User: How can a small helical protein grip a stretch of β-sheet where greasy side chains lie among charged ones? The target is a nuclear transport factor 2 family protein from Noviherbaspirillum.

Target sequence: MTTQENKQLAINGYQMFLKGDIQGVLDMCSDDIEWTSADLPSIPFAGAFHGKAGVSDFFQKLAATVEFLDYQPQSFIADEDKVAVAGVSTVRVRATGATYDDIWVHIFTMKNGKTVRFEQFHNTAAAVAAFSAMAASTAAQPQQSARH

Starting minibinder: MKTLKEKLEELKNSEKVPAPDVIDEMLYFSIELLKDPKNIDLAIKILDALDEAAKDPDITAEELIKKLEKIVEESQ

In silico complex, binder last:
Amino acid sequence: MTTQENKQLAINGYQMFLKGDIQGVLDMCSDDIEWTSADLPSIPFAGAFHGKAGVSDFFQKLAATVEFLDYQPQSFIADEDKVAVAGVSTVRVRATGATYDDIWVHIFTMKNGKTVRFEQFHNTAAAVAAFSAMAASTAAQPQQSARH
Amino acid sequence: MKTLKEKLEELKNSEKVPAPDVIDEMLYFSIELLKDPKNIDLAIKILDALDEAAKDPDITAEELIKKLEKIVEESQ
């Protein structure tokens, strides 16, 4: 696969994701894909996910945890077997309704027309603030209620 | 475009910033690096280091900058 073909594969993946066609995204993955989301352990869609079943689990956790009010892949850079994608999103945390602006990078490693590795990195400070405030509020509320 | 070495010297010479702010600065720097496809492997090394740093609640900006300086040494 050429670097331009790899770039187009990544572009097509975002188009399927934005249409809600998660099976289409899974069909672009290898059976043994390594899919990681660089995030804190308190975020349900953080960590490592293996194979198509793992990627399906990632998307189920993502959809259960957040709503994307806006999602914009902005640049696609391909070299050798990799495609780097930078973008921005506006994210609503479903549990609290809180919103934050996110900036992210995704690294695709591609082989034989399939994604074999996916890595997500995003604005850790904004995510920490949004989820930490929610976690602290939840812990304080049950403790305060139990004492009253 | 600043090199990674020049960016790290800038951060060391700035007023003390917390580690989360260094993480965000380096995320933005990695995005700028990615505008040149030749920098993909360097950007990945930086991003991996930022991910590891985010997992350590006790990491200091100084410790994070030292980890990033090791990437400079490996690329020379």
């Amino acid at each position: 696969m050429t670097t331009q073909e790899n770039k187009q594969l990544a572009i097509n993946g975002y188009q399927m994701f934005l249409k809600g066609d998660i099976q289409g995204v899974l069909d672009m993955c290898s059976d043994d894909i390594e899919w990681t989301s660089a995030d804190l352990p308190s975020i349900p869609f953080a960590g490592a996910f293996h194979g198509k079943a793992g990627v399906s689990d990632f998307f189920q956790k993502l959809a259960a945890t957040v709503e994307f009010l806006d999602y914009q892949p902005q640049s696609f850079i391909a070299d050798e077997d990799k495609v780097a994608v930078a973008g921005v999103s506006t994210v609503r945390v479903r549990a609290t309704g809180a919103t934050y602006d996110d900036i992210w990078v995704h690294i695709f490693t591609m082989k034989n027309g399939k994604t074999v590795r996916f890595e997500q990195f995003h604005n850790t400070a904004a995510a920490v603030a949004a989820f930490s405030a929610m976690a602290a509020s939840t812990a304080a509320q049950p403790q305060q209620s139990a004492r009253h | 475009m600043k090199t990674l070495k020049e960016k790290l010297e800038e951060l060391k010479n700035s007023e003390k910033v917390p580690a989360p702010d260094v993480i965000d600065e380096m995320l933005y720097f990695s995005i700028e690096l990615l505008k040149d496809p030749k920098n993909i492997d360097l950007a990945i090394k930086i991003l991996d280091a930022l991910d590891e740093a985010a997992k350590d609640p006790d990491i200091t900006a100084e410790e994070l900058i030292k980890k990033l300086e090791k990437i400079v040494e490996e690329s020379q």

Model: It has to cover nonpolar surface without stranding polar groups away from water. The binder's second helix lays Leu27, Tyr28, Ile31 and Leu34 over a target patch that includes Ala84, Ala86, Ile103 and Val105. Its third helix runs from the target's Ile77 past Lys82, Ile107 and Glu119 to Phe121. Every structure and every shift in binding here comes from computation, with no measurement behind it.

User: What does swapping the binder's aspartate 24 to leucine do?

Model: The mutant is predicted to bind much more tightly and becomes the baseline, the best design so far. Asp24 only brushes the target's Asn123, Thr124 and Ala125, whereas leucine packs against Asn123. It probably helps to cover this loop with a side chain that has no charge to keep hydrated.

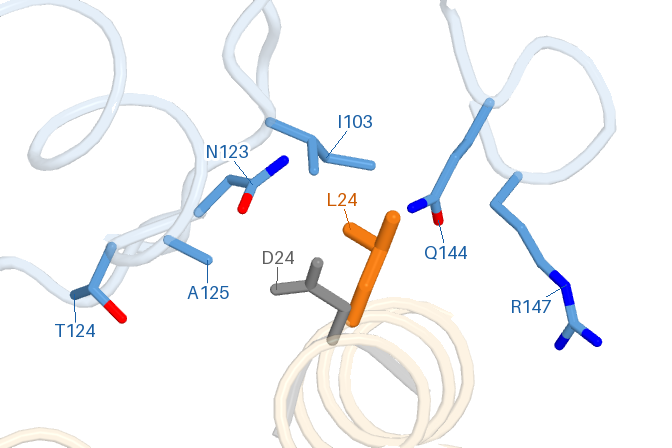
Aspartate 24 to leucine near the target's Asn123, Thr124 and Ala125, with the old side chain gray, the new one orange and target residues blue. The close-ups each come from a single predicted structure, whose polar contacts are dashed; the text goes by what most predictions agree on, which may be fewer bonds.

User: On that baseline, what about proline 20 to alanine with isoleucine 31 to tyrosine?

Model: The pair is computed to be strongly unfavorable. Either residue at 20 just grazes the target's Ala125. Ile31 sits on the target's Ala86, Ile103 and Val105; tyrosine loses Val105, reaches Gly87 and hydrogen-bonds to Gln74. The ring may be too large for this nonpolar spot, though the swaps cannot be judged separately.

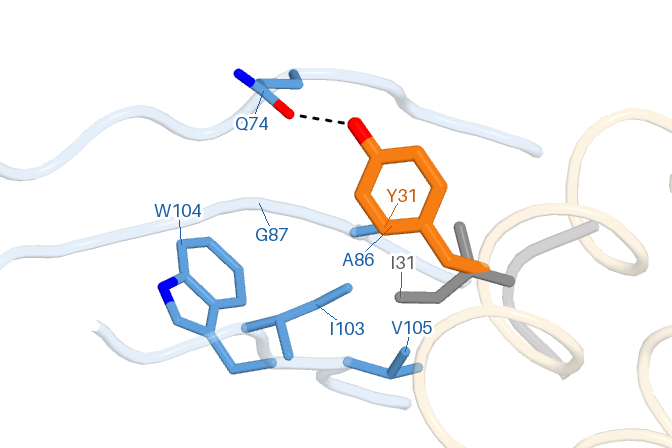
Isoleucine 31 to tyrosine, with the target's Gln74, Ala86, Gly87, Ile103 and Val105.

User: And glutamate 25 to alanine with tyrosine 28 to threonine?

Model: Predicted binding is about the same, so the baseline stays. Position 25 has no steady target contact either way, and threonine barely reaches the target's Ile103, where Tyr28 packs. Other contacts shift: the binder's Leu24 leaves Asn123 as Leu27 settles onto it. The ring at 28 appears dispensable in this combination.

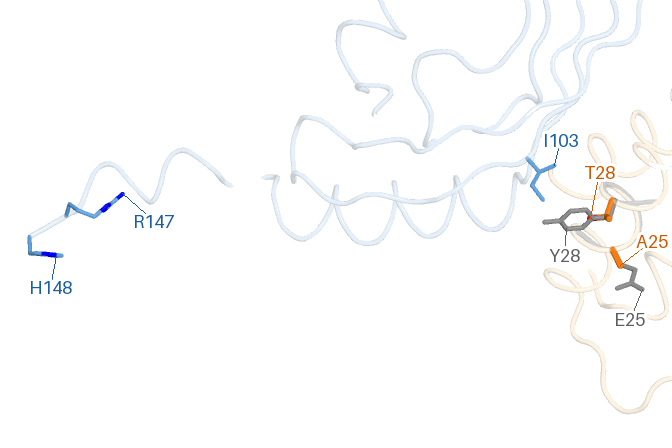
Tyrosine 28 to threonine and glutamate 25 to alanine, with the target's Ile103, Arg147 and His148.

User: What happens with isoleucine 23 to glutamine and aspartate 51 to asparagine?

Model: This mutant comes out ahead in the prediction, and both swaps join the baseline. Ile23 has no lasting contact, but glutamine hydrogen-bonds to the target's Thr124 and the backbone of His122. Asn51 keeps aspartate's packing on the target's Ala38 and Phe121 and adds a hydrogen bond to the Gln120 backbone. Unlike a carboxylate, an amide can donate hydrogen bonds, which may suit this edge of the site. Either swap could account for the gain.

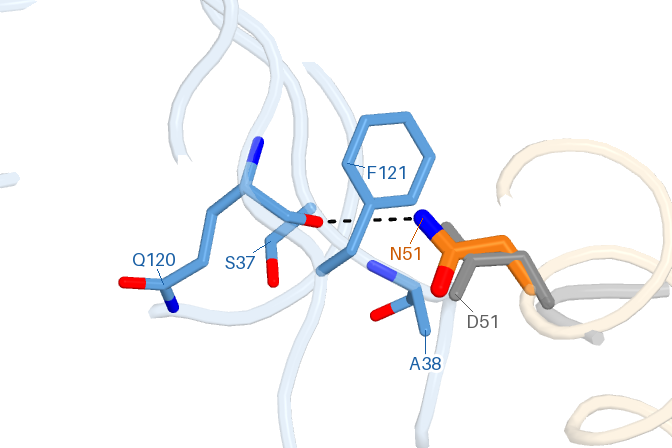
Aspartate 51 to asparagine, with the target's Ser37, Ala38, Gln120 and Phe121.

User: From there, how do asparagine 51 to isoleucine and alanine 54 to proline fare?

Model: They make a far poorer predicted binder. Ile51 still meets the target's Phe121 but gives up Ala38 and the bond to Gln120. Ala54 packs on the target's Thr124, while proline only skims it and Leu40. Lost polar pairing, a helix strained by proline, or both could be responsible.

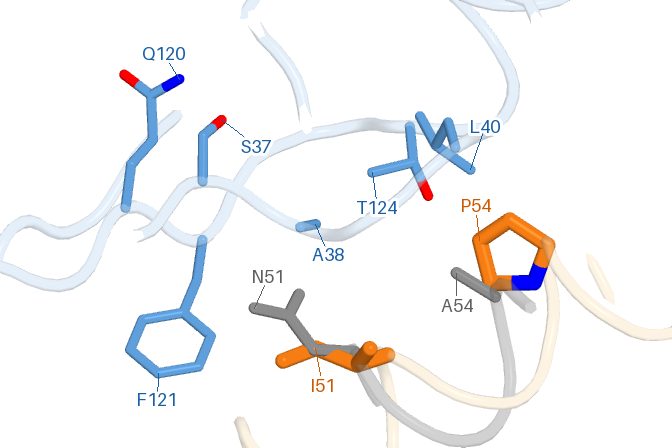
Asparagine 51 to isoleucine and alanine 54 to proline, with the target's Ala38, Leu40, Gln120, Phe121 and Thr124.

User: What about leucine 8 to isoleucine?

Model: The prediction is essentially unchanged. Position 8 lies in the binder's first helix, and neither side chain makes steady contact with the target, so the baseline keeps leucine.

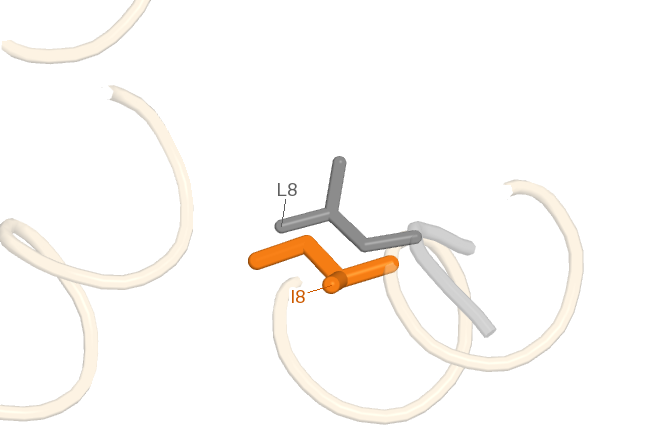
Leucine 8 to isoleucine, with no target residue close enough to be drawn.

User: And asparagine 51 to tyrosine?

Model: That swap is predicted to diminish binding sharply. Tyrosine still packs on the target's Ala38 and Phe121, but the bond to the Gln120 backbone disappears. The binder's Gln23 and Ala54 also lose the target's Thr124, and Pro20 loses Ala125. The bulky ring seems to unsettle neighboring contacts where a compact amide fits.

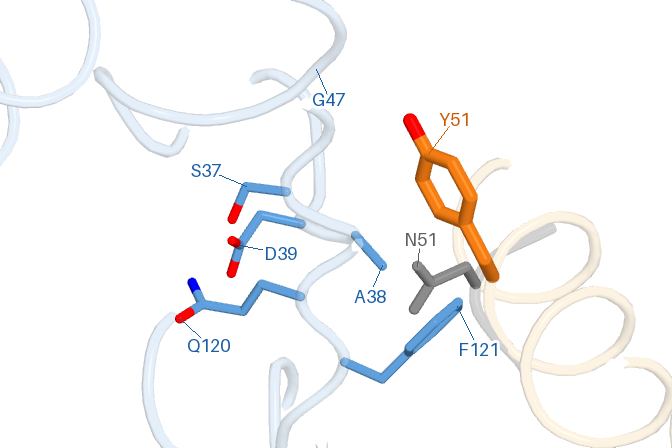
Asparagine 51 to tyrosine, with the target's Ala38, Asp39, Gln120 and Phe121.

User: How does leucine 27 to valine do alongside aspartate 48 to glutamate?

Model: The mutant comes out level in the prediction and is not kept. Valine retains the target's Ile103 but loses His122. Glu48 adds packing on the target's Phe121 while staying, like aspartate, near the similarly negative Glu119. The binder's Gln23 also loses its bond to Thr124. These changes may each matter little, or may cancel.

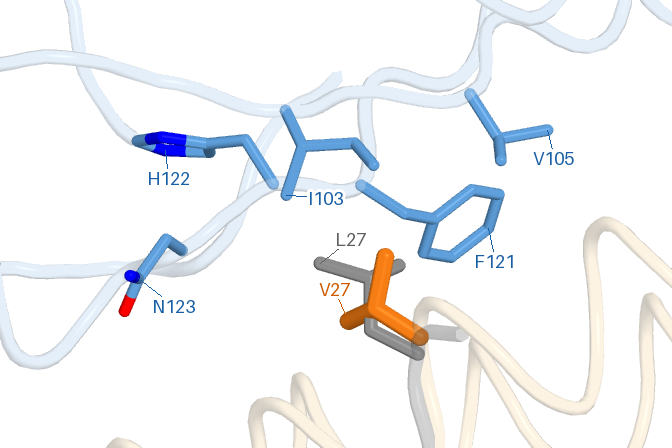
Leucine 27 to valine, with the target's Ile103, Val105, Phe121 and His122.

User: What of glutamine 23 to leucine with isoleucine 44 to tryptophan?

Model: Together they are predicted to bind much more weakly. Leucine cannot make glutamine's hydrogen bonds and finds no steady contact. Ile44 packs on the target's Lys82 and Ile107, but tryptophan keeps only Ile107, and the binder's Pro37 leaves the target's Asp79. The large indole may displace the third helix, though its effect is not isolated.

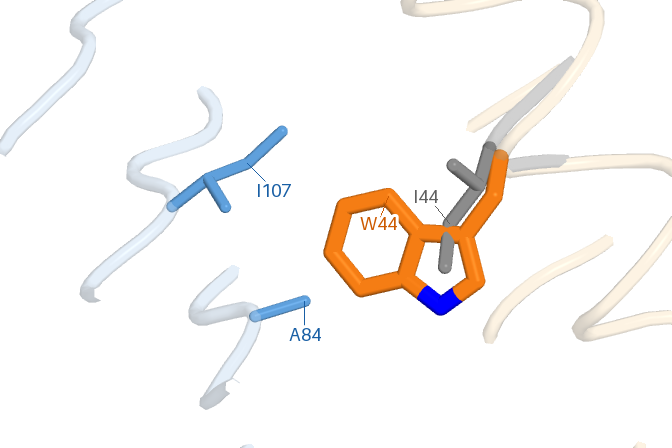
Isoleucine 44 to tryptophan, with the old binder laid onto the new pose beside the target's Ala84 and Ile107.

User: And leucine 24 to histidine with isoleucine 40 to asparagine?

Model: This mutant falls far behind in the prediction. His24 packs on the target's Ile103 instead of Asn123. The binder's Ile40 lightly touches the target's Ile77, Asp79 and Lys82, while asparagine grazes only Asp79. Along the third helix, Pro37 loses Ile77, Ile44 loses Lys82, and Asn51 loses its bond to Gln120. Both swaps replace a greasy side chain with a polar one, and either might loosen the fit.

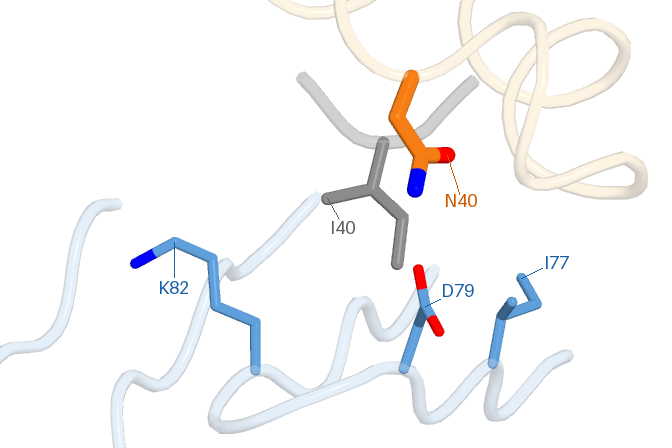
Isoleucine 40 to asparagine, with the target's Ile77, Asp79 and Lys82.

User: What does leucine 27 to proline do?

Model: It is computed to be highly unfavorable. Leu27 rests on the target's Ile103 and His122, but the mutant cannot be placed reliably on the target, so its contacts are uncertain. Proline lacks the backbone NH that a helix needs, so distortion of the second helix is a plausible cause.

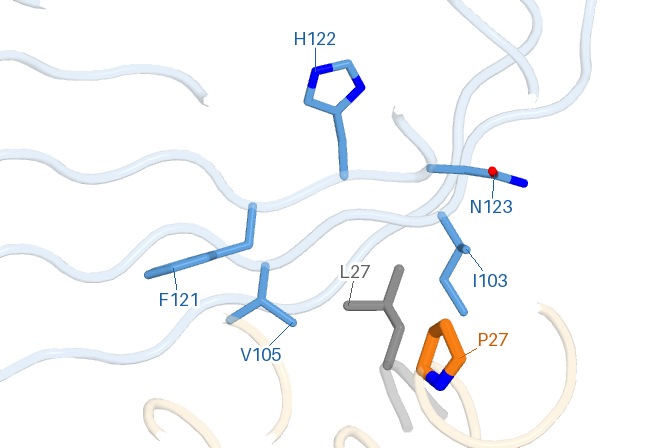
Leucine 27 to proline, with the target's Ile103, Val105, Phe121 and His122.

User: How about glutamine 23 to arginine with leucine 47 to glutamine?

Model: The result is a poorer predicted binder. Arg23 loses the hydrogen bonds and merely brushes the target's Thr124. Leu47 packs on the target's Val105 and Phe121, whereas glutamine keeps only Phe121. An amide probably suits that nonpolar surface badly, but arginine may contribute too.

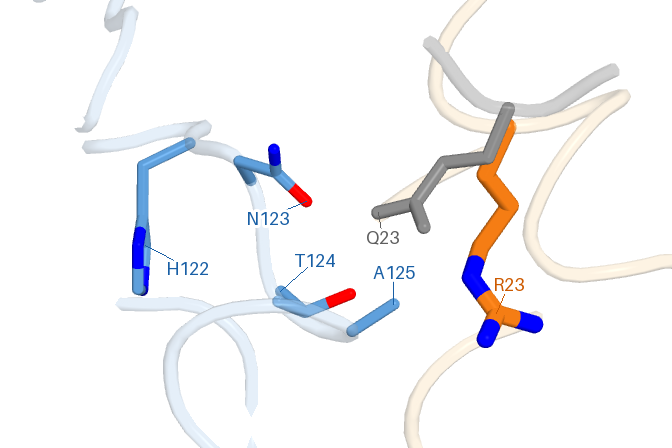
Glutamine 23 to arginine, with the target's His122, Asn123, Thr124 and Ala125.

User: And glutamine 23 to methionine by itself?

Model: Predicted binding hardly moves, and glutamine stays. Methionine drops the bonds to the target's His122 and Thr124, only grazing the latter. Those bonds therefore seem to add little, perhaps because water can replace them. This hints that Asn51 matters more in the earlier paired gain, without proving it.

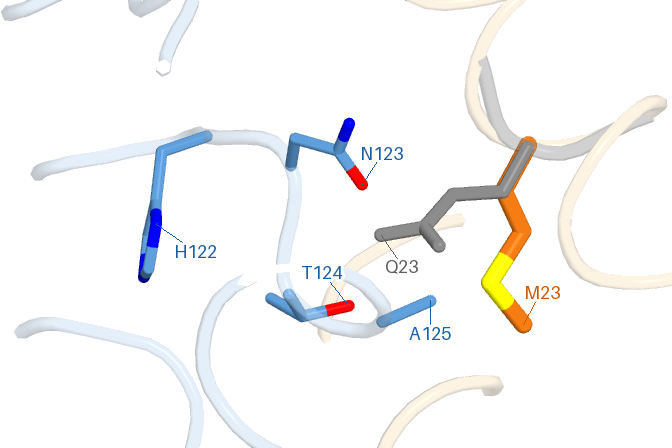
Glutamine 23 to methionine, with the target's His122, Asn123, Thr124 and Ala125.

User: What about isoleucine 44 to threonine?

Model: It is computed to be roughly neutral. Isoleucine's packing on the target's Lys82 and Ile107 gives way to faint contact with Ile107 and Glu119, so close packing here appears optional. The baseline keeps isoleucine.

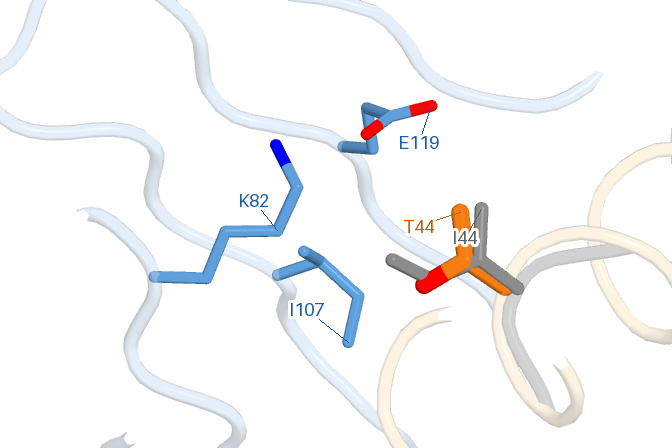
Isoleucine 44 to threonine, with the target's Lys82, Ile107 and Glu119.

User: And isoleucine 44 to lysine?

Model: Again the prediction shows no clear change, and the baseline stands. Lysine loses the target's Lys82, packs on Ile107 and forms a salt bridge with Glu119. The attraction may only repay the cost of partly drawing those charges out of water.

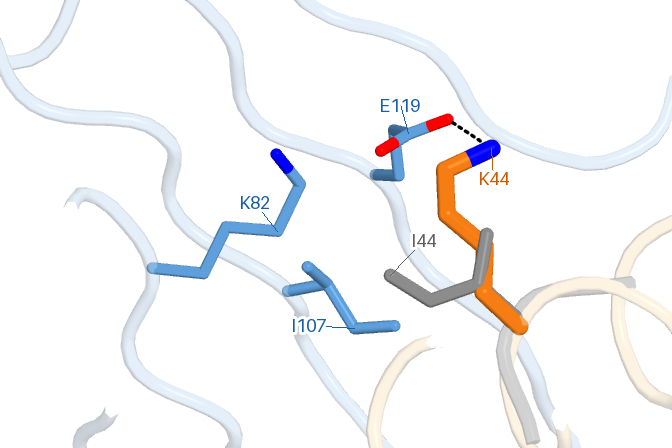
Isoleucine 44 to lysine, with the target's Lys82, Ile107 and Glu119.

User: What does leucine 47 to valine do?

Model: It is predicted to diminish binding greatly. Valine keeps the target's Val105 and picks up Ile107, but loses Phe121. The binder's Gln23 and Leu27 now pack on that ring, while Pro20, Pro37 and Asn51 lose the target's Ala125, Asp79 and Ala38, respectively. Being nonpolar is apparently not enough: leucine's reach seems to keep the helices seated.

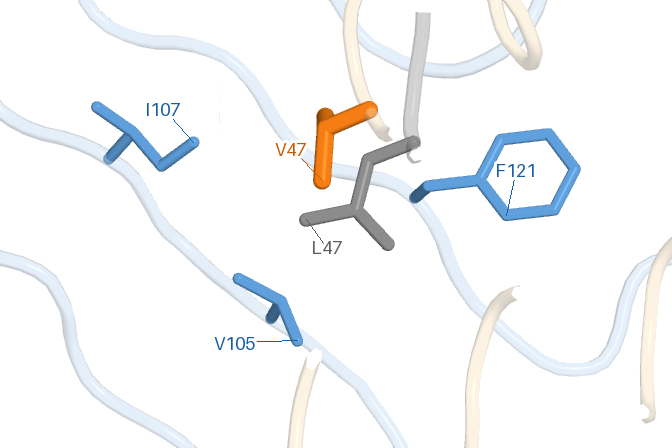
Leucine 47 to valine, with the target's Val105, Ile107 and Phe121.

User: Which design is best overall?

Model: The one carrying isoleucine 23 to glutamine, aspartate 24 to leucine and aspartate 51 to asparagine. It is predicted to bind much more tightly than the start, with a confidently modelled interface.

Its sequence: MKTLKEKLEELKNSEKVPAPDVQLEMLYFSIELLKDPKNIDLAIKILDALNEAAKDPDITAEELIKKLEKIVEESQ

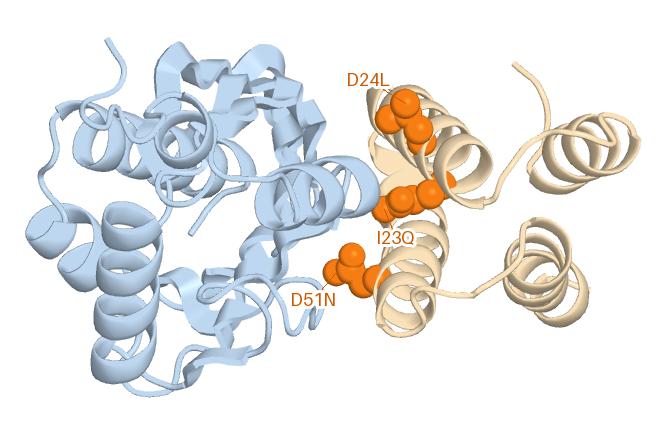
The final complex, with the target pale blue, the binder pale orange and the side chains that differ from the start as orange spheres.

User: So what does this target want from a binder?

Model: The predictions favor an aliphatic center with neutral side chains at its edge. The clearest preferences are the binder's Leu47 spanning the target's Val105 and Phe121, Leu24 against Asn123, and a compact amide at 51 bonding to the Gln120 backbone. Binder residues Leu27, Ile31 and Leu34 cover the target patch around Ala84, Ala86, Ile103 and Val105, although Leu34 is never varied and Ile31 changes only in a pair.

There is more freedom at binder position 23, which accepts glutamine or methionine, and at 44, which accepts isoleucine, threonine or lysine. An added hydrogen bond or salt bridge does not guarantee a predicted gain. The predictions argue against aspartate at 24, proline at 27, valine at 47 and tyrosine at 51. On the weaker evidence of paired swaps, they also discourage large rings at 31 and 44, polar side chains at 40 and 47, and proline at 54.